# Fitting a minibinder to ribosomal protein bS20

The binder covers a helical surface of small ribosomal subunit protein bS20, where arginines and lysines border a patch of nonpolar side chains. The design is a 94-residue minibinder that meets this surface with its first two helices.

Target sequence: MANHKSAEKRHRQSKIRNARNTHIRSTMRSYVKKLRLAIADGDVETAKSLLEKTVPYIDKAATKGVIHKATASRKIGRLTKLVSQAEAAK

Starting binder: SLLAFVRELIEELHDDSTSLEEKVDYLEVFLRLLARLFPDARDALRRLAERVESVESDDELQAIVDEAQRVLAAATDDPEVKQAQSSFFRALLD

Folding the sequences together gives this model.
């Protein structure tokens, strides 16, 4: 009985965790896409604003284990560099 | 610059086991950039970027890439553009 209760609790929490991770990944993807579109459109002000929101969210995804920390660091670095280059070119 | 932007997209493609959904996103971004840079191809590239949103298979993705290559070949002979699109599309379809 205790093993059955523990297995049910663990299964329920696994489902909640999977839904959270899917939401975090989807939200991160949306922020990154919007940021890249702003850069592609030449809208530096929107890109800077989106970068301020995107960086913490990529970090959150890494903290929650949705992506590896090294991957998050590279994503942040590449996006930051691209925005800086776009700003310098204006 | 085009090449700097493309280089960052390619690095992203190499970092992920990239799903079709992610490839769709990257292709849409690339087509929007090209539409801004090449006014003569803007309408054709914008229509392709809109079609990308409904892609559900690798075959459909390939068809859009093939058409984008034809549109760009007609719009410019710039060797930097040829290099950028060749590098990007190769990475995208890999």
């Amino acid at each position: 009985m205790a093993n059955h209760k523990s297995a049910e609790k663990r299964h329920r929490q696994s489902k909640i965790r999977n839904a959270r991770n899917t939401h975090i990944r989807s939200t991160m993807r949306s922020y990154v896409k919007k940021l890249r579109l702003a850069i592609a459109d030449g809208d530096v002000e929107t890109a800077k604003s989106l970068l301020e929101k995107t960086v913490p969210y990529i970090d959150k995804a890494a903290t929650k284990g949705v992506i590896h920390k090294a991957t998050a660091s590279r994503k942040i670095g590449r996006l930051t560099k691209l925005v800086s280059q776009a700003e310098a070119a204006k | 610059s085009l090449l700097a932007f493309v280089r960052e997209l390619i690095e992203e493609l190499h970092d992920d086991s990239t799903s079709l959904e992610e490839k769709v996103d990257y292709l849409e971004v690339f087509l929007r950039l090209l539409a801004r840079l090449f006014p003569d191809a803007r309408d054709a590239l914008r229509r392709l970027a809109e079609r990308v949103e409904s892609v559900e298979s690798d075959d459909e993705l390939q068809a859009i890439v093939d058409e984008a290559q034809r549109v760009l070949a007609a719009a410019t002979d710039d060797p930097e553009v040829k290099q950028a699109q060749s590098s990007f599309f190769r990475a995208l379809l890999d």

All structures and binding outcomes here come from computer prediction, not measurement. Each candidate makes its swaps in the baseline, the best binder so far, and is compared with it.

## Phe for Glu12, Gln for Glu22, Asp for Leu33

With phenylalanine in place of Glu12, glutamine in place of Glu22 and aspartate in place of Leu33, does the binder retain less affinity? Yes, far less is predicted, and no reliable pose emerges. The swaps remove Glu12's salt bridges to target Arg36, Lys75 and Arg78 and put a charge where Leu33 meets target Ala40. Either could matter more than Glu22, which only grazes the target.

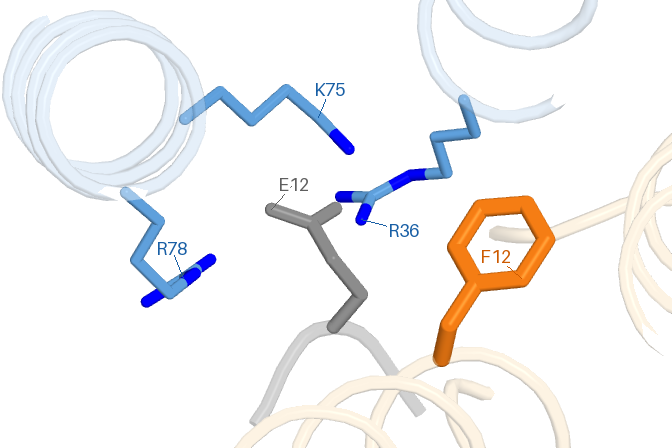
Phe for Glu12, laid onto the baseline pose near target Arg36, Lys75 and Arg78, with the old side chain gray, the new orange and target residues blue. Dashes in these pictures mark polar contacts in a single prediction; only those that persist from model to model count as bonds in the text.

## Asp for Glu8, Ile for Asp15, Thr for Val29

Consider aspartate in place of Glu8, isoleucine in place of Asp15 and threonine in place of Val29. Do they raise, lower or preserve binding? They lower predicted binding sharply, leaving the pose uncertain. Isoleucine cannot replace Asp15's salt bridges to target Arg74 and Arg78. The other swaps shorten the acid reaching target Lys81 and add polarity against target Leu37.

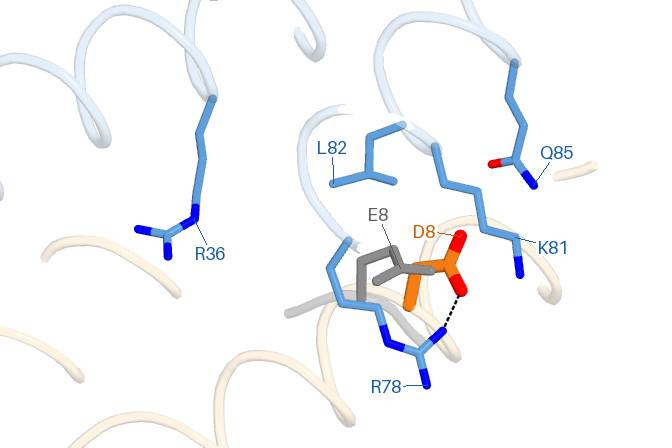
Asp for Glu8, with target Arg36, Arg78, Lys81 and Leu82.

## Pro for Glu11, Glu for Arg32, Pro for Leu33

Would proline in place of both Glu11 and Leu33, with glutamate in place of Arg32, make a stronger or weaker candidate? Much weaker, the prediction suggests, with no dependable pose. Prolines probably disrupt both helices, and glutamate could repel target Asp41, Arg32's former partner.

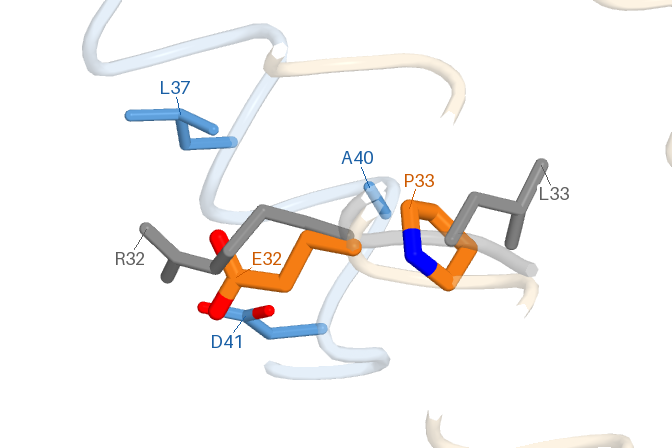
Glu for Arg32 and Pro for Leu33, laid onto the baseline pose near target Leu37, Ala40 and Asp41.

## Tyr for Glu8, Gln for Leu9, Glu for Asp25

Suppose we put tyrosine in place of Glu8, glutamine in place of Leu9 and glutamate in place of Asp25. What happens to binding? Predicted binding increases, and this becomes the baseline. Tyr8 gives up a salt bridge to target Lys81 but keeps contact with Arg78 and Leu82 and adds Arg36 and Leu79, a mixed surface that plausibly suits an aromatic ring. Gln9 only brushes target Arg36, while Glu25 trades a salt bridge with target Lys33 for one with Arg36. No swap can take sole credit.

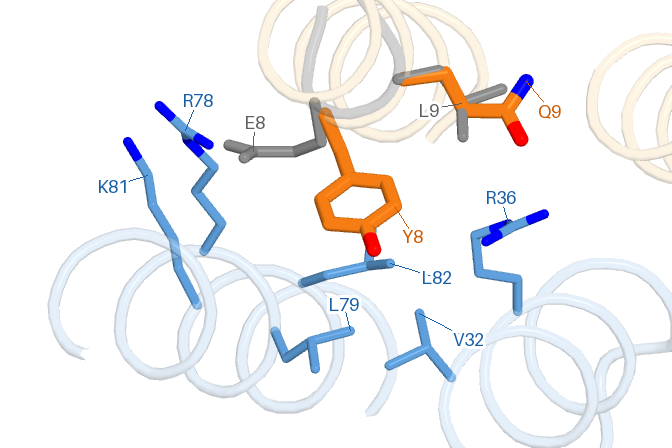
Tyr for Glu8 and Gln for Leu9, with target Arg36, Arg78, Leu79 and Leu82.

## Gln for Glu25, Leu for Arg32

Does a candidate with glutamine in place of Glu25 and leucine in place of Arg32 retain less affinity? Yes, much less in the model. Leucine still rests on target Leu37, but neutral Gln25 loses the salt bridges to target Arg29 and Arg36. The pose shifts, taking binder Tyr8 off target Arg36, Arg78 and Leu79.

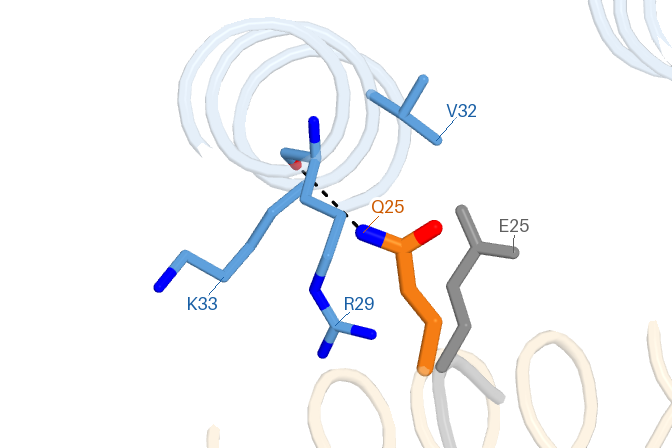
Gln for Glu25, with the old binder laid onto the new pose near target Arg29, Val32 and Lys33.

## Trp for Gln9 and Asp15

Consider tryptophan in place of both Gln9 and Asp15. Is binding raised, lowered or preserved? Predicted binding falls steeply, with no trustworthy pose. The bulky rings may crowd the interface, and position 15 again loses the charge that pairs with target Arg74 and Arg78.

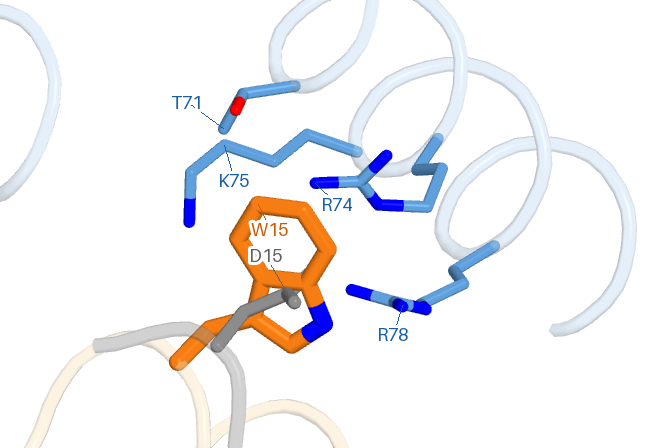
Trp for Asp15, laid onto the baseline pose near target Arg74, Lys75 and Arg78.

## Asp for Phe5, Gln for Glu12, Lys for Val29

Would aspartate in place of Phe5, glutamine in place of Glu12 and lysine in place of Val29 strengthen or weaken the binder? They are predicted to weaken it greatly, and the pose is unresolved. Charges replace nonpolar groups touching target Ile39, Leu82 and Leu37, while Glu12's charge disappears. Each is a plausible cause.

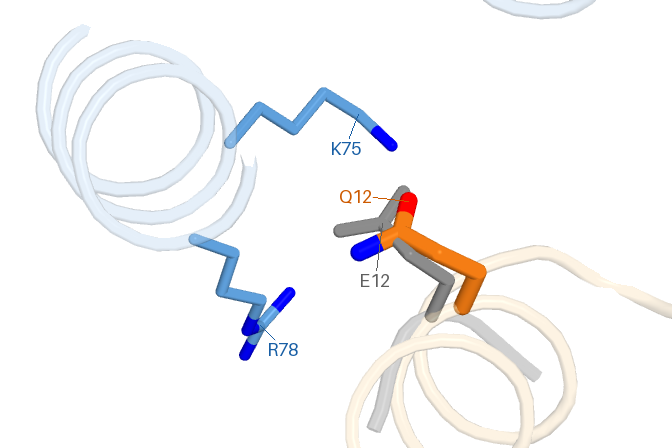
Gln for Glu12, laid onto the baseline pose near target Lys75 and Arg78.

## Leu for Phe5

With leucine in place of Phe5, what happens to binding? Computed binding increases, and the swap joins the baseline. Leucine keeps phenylalanine's contacts with target Ile39 and Leu82 and adds Arg36 and Ala40. The smaller, branched side chain apparently fits this patch better, even though binder Glu25 loses its salt bridge to target Arg36.

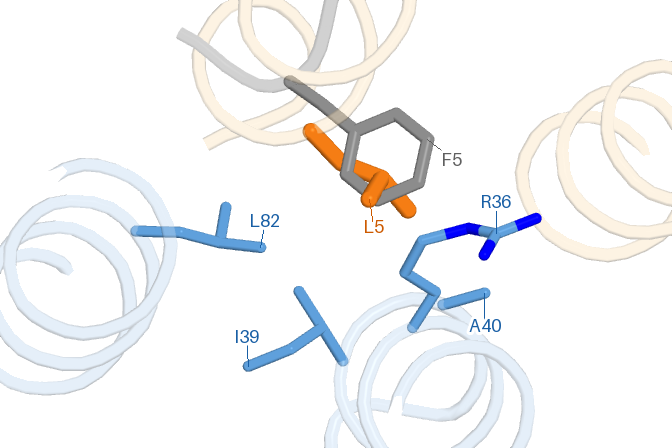
Leu for Phe5, with target Arg36, Ile39, Ala40 and Leu82.

## Asn for Leu3, Asp for Glu25

Does asparagine in place of Leu3, with aspartate in place of Glu25, leave less affinity? No, more is predicted, and both swaps carry forward. By now Glu25 merely leans on target Lys33, whereas the restored aspartate forms salt bridges with Arg29 and Lys33. That may explain the gain, although position 3, in a loop with no lasting target contact, could contribute indirectly.

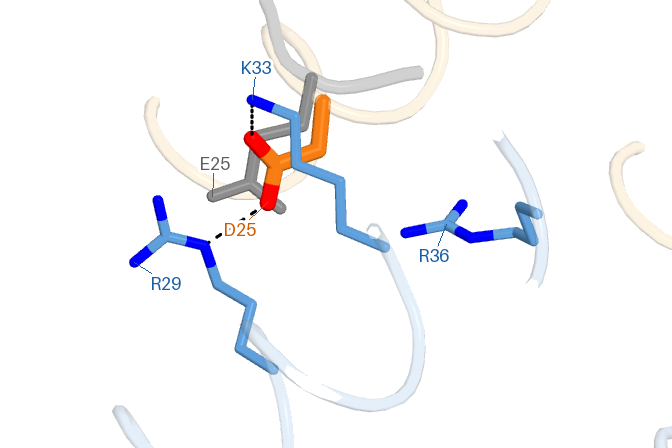
Asp for Glu25, with target Arg29, Lys33 and Arg36.

## Trp for Glu21

Consider tryptophan in place of Glu21. Does it raise, lower or preserve binding? It lowers modelled binding substantially. The ring still lies against target Arg29 but cannot form glutamate's salt bridge, and binder Asp16 also loses its pairing with target Arg74. Packing alone seems insufficient here.

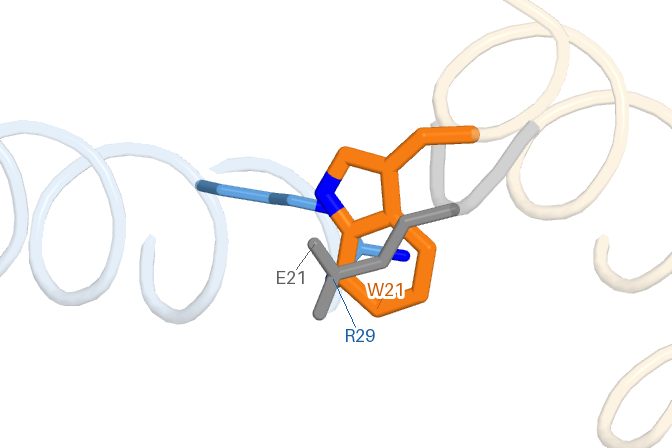
Trp for Glu21, with target Arg29.

## Asp for Glu12, Val for Asp25, Ala for Leu33

Would aspartate in place of Glu12, valine in place of Asp25 and alanine in place of Leu33 make a stronger or weaker candidate? Far weaker, by prediction. The shorter Asp12 pairs with target Arg36 instead of Arg74, Lys75 and Arg78. Valine forfeits position 25's salt bridges, and alanine scarcely reaches target Ala40.

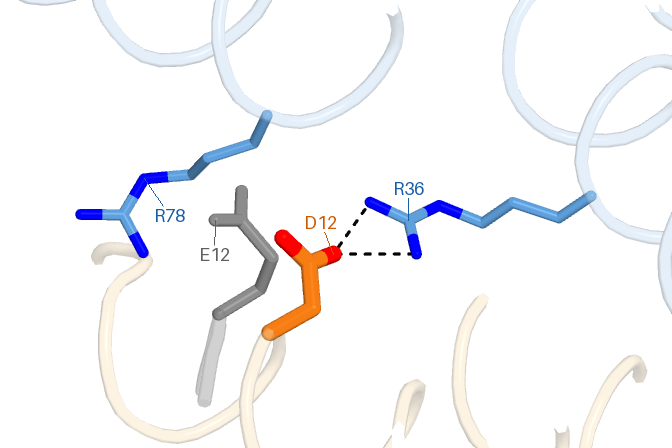
Asp for Glu12, with the old binder laid onto the new pose near target Arg36 and Arg78.

## Gln for Asp16, Ala for Glu22, Lys for Arg32

Suppose we put glutamine in place of Asp16, alanine in place of Glu22 and lysine in place of Arg32. What happens to binding? Predicted binding decreases. The loop at position 16 loses its salt bridges to target Arg74 and Lys75, and Ala22 drops a marginal contact. Lysine, though still positive, does not reproduce arginine's pairing with target Asp41.

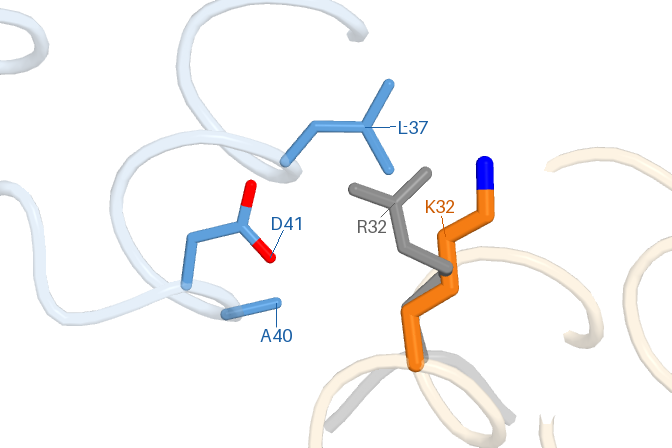
Lys for Arg32, with target Leu37, Ala40 and Asp41.

## Phe for Tyr26, Pro for Glu28

With phenylalanine in place of Tyr26 and proline in place of Glu28, does the binder retain less affinity? Yes, far less is expected, and no convincing pose appears. Phenylalanine keeps a ring that could rest on target Arg36. Proline is the likelier cause, since it removes the salt bridge to target Lys33 and may distort the second helix.

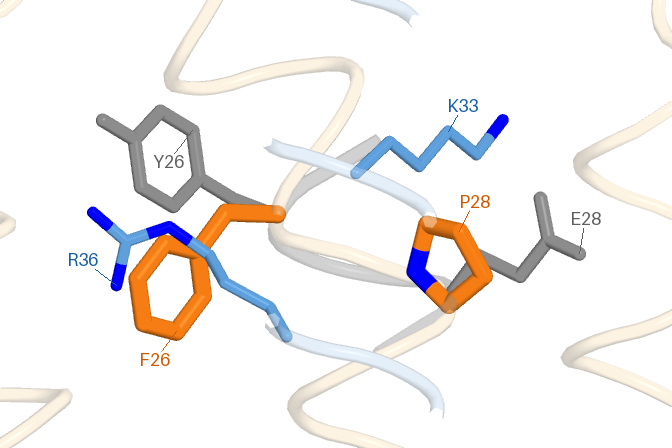
Phe for Tyr26 and Pro for Glu28, with target Lys33 and Arg36.

## Phe for Leu5, Asp for Tyr8, Lys for Tyr26

Consider phenylalanine in place of Leu5, aspartate in place of Tyr8 and lysine in place of Tyr26. Do they raise, lower or preserve binding? They lower predicted binding heavily. Phe5 only skims leucine's patch, and Asp8 pairs with target Arg36 but loses tyrosine's contacts with Arg78 and Leu79. Lys26 brings a like charge close to target Arg36.

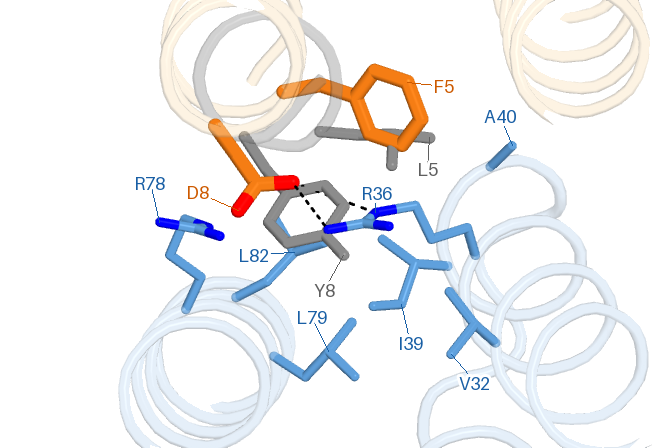
Asp for Tyr8 and Phe for Leu5, with target Arg36, Ile39, Arg78, Leu79 and Leu82.

## Gln for Glu12

Would glutamine in place of Glu12, on its own, make a stronger or weaker candidate? Much weaker, the model indicates. Glutamine hydrogen-bonds to target Arg36 and touches Leu82, but the salt bridges to Arg74, Lys75 and Arg78 are gone. Since the two side chains are similar in size, the charge appears essential.

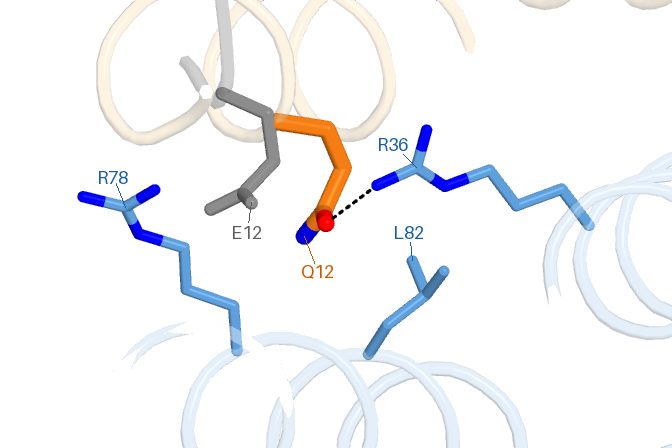
Gln for Glu12, with the old binder laid onto the new pose near target Arg36, Arg78 and Leu82.

## Asp for Tyr26

With aspartate in place of Tyr26, what happens to binding? Predicted binding drops sharply. A salt bridge replaces the ring's packing on target Arg36, but the pose shifts and binder Leu5 leaves target Arg36 and Ala40. The ring may help hold an arrangement that charge alone cannot.

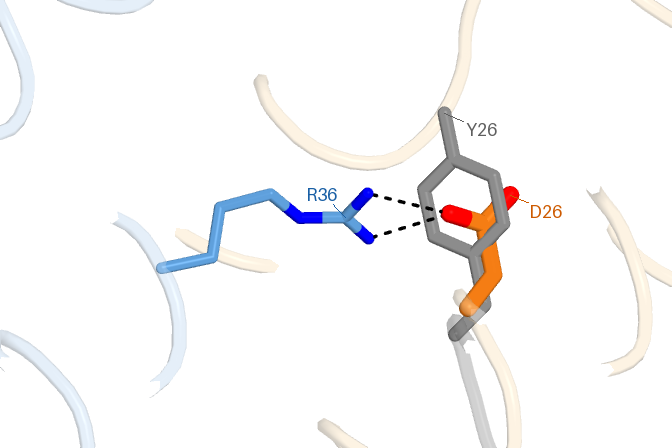
Asp for Tyr26, with target Arg36.

## Asp for Ala4

Does aspartate in place of Ala4 leave less affinity? Yes, far less is predicted. Alanine sits against target Gln85, which aspartate hardly touches, and binder Leu5 and Tyr8 both lose target Arg36. A larger, charged group may unsettle this end of the first helix.

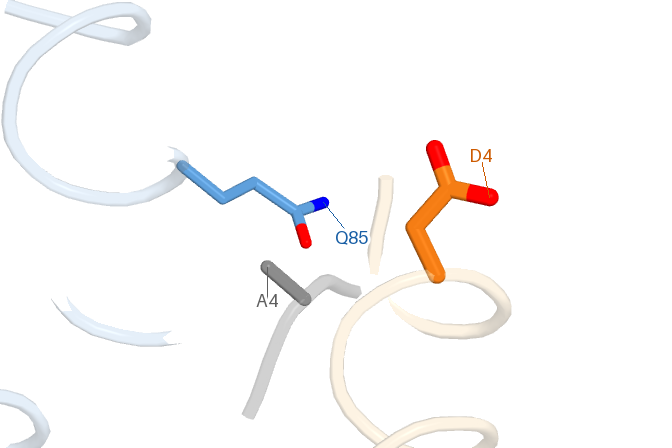
Asp for Ala4, with the old binder laid onto the new pose near target Gln85.

## What this target wants

The best design carries Asn3, Leu5, Tyr8 and Gln9, with position 25 back to aspartate. Its modelled interface is confident, and its predicted binding is far better than the starting binder's.

Final binder: SLNALVRYQIEELHDDSTSLEEKVDYLEVFLRLLARLFPDARDALRRLAERVESVESDDELQAIVDEAQRVLAAATDDPEVKQAQSSFFRALLD

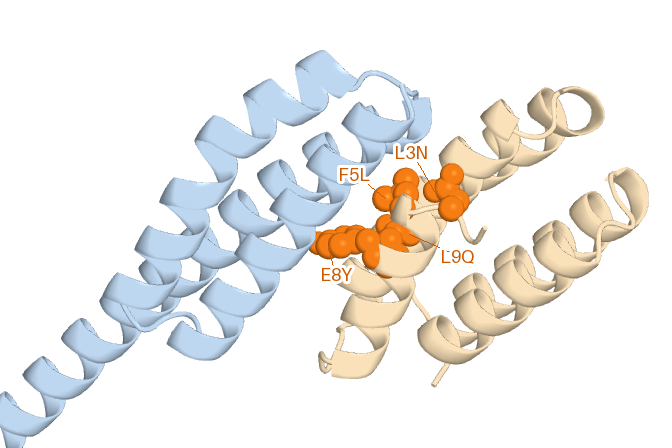
The final complex, with the target pale blue, the binder pale orange and side chains that differ from the start as orange spheres.

The predictions favor close packing at the center: binder Leu5 on target Ile39, Ala40 and Leu82, Tyr8 across target Arg78, Leu79 and Leu82, and Tyr26 on target Arg36. Nearby, they favor a small Ala4 and nonpolar Val29 and Leu33.

Around this center they favor acids. Binder Glu12, Asp15 and Asp16 serve the target's Arg74, Lys75 and Arg78 cluster, while Glu21, Asp25 and Glu28 serve target Arg29 and Lys33. Binder Arg32 supplies the opposite charge for target Asp41. The evidence is clearest at positions 4, 5, 12, 21 and 26, each changed alone.

The predictions argue against neutralizing these acids, putting prolines in the helices, or placing charges at packing positions, even where a new salt bridge can form.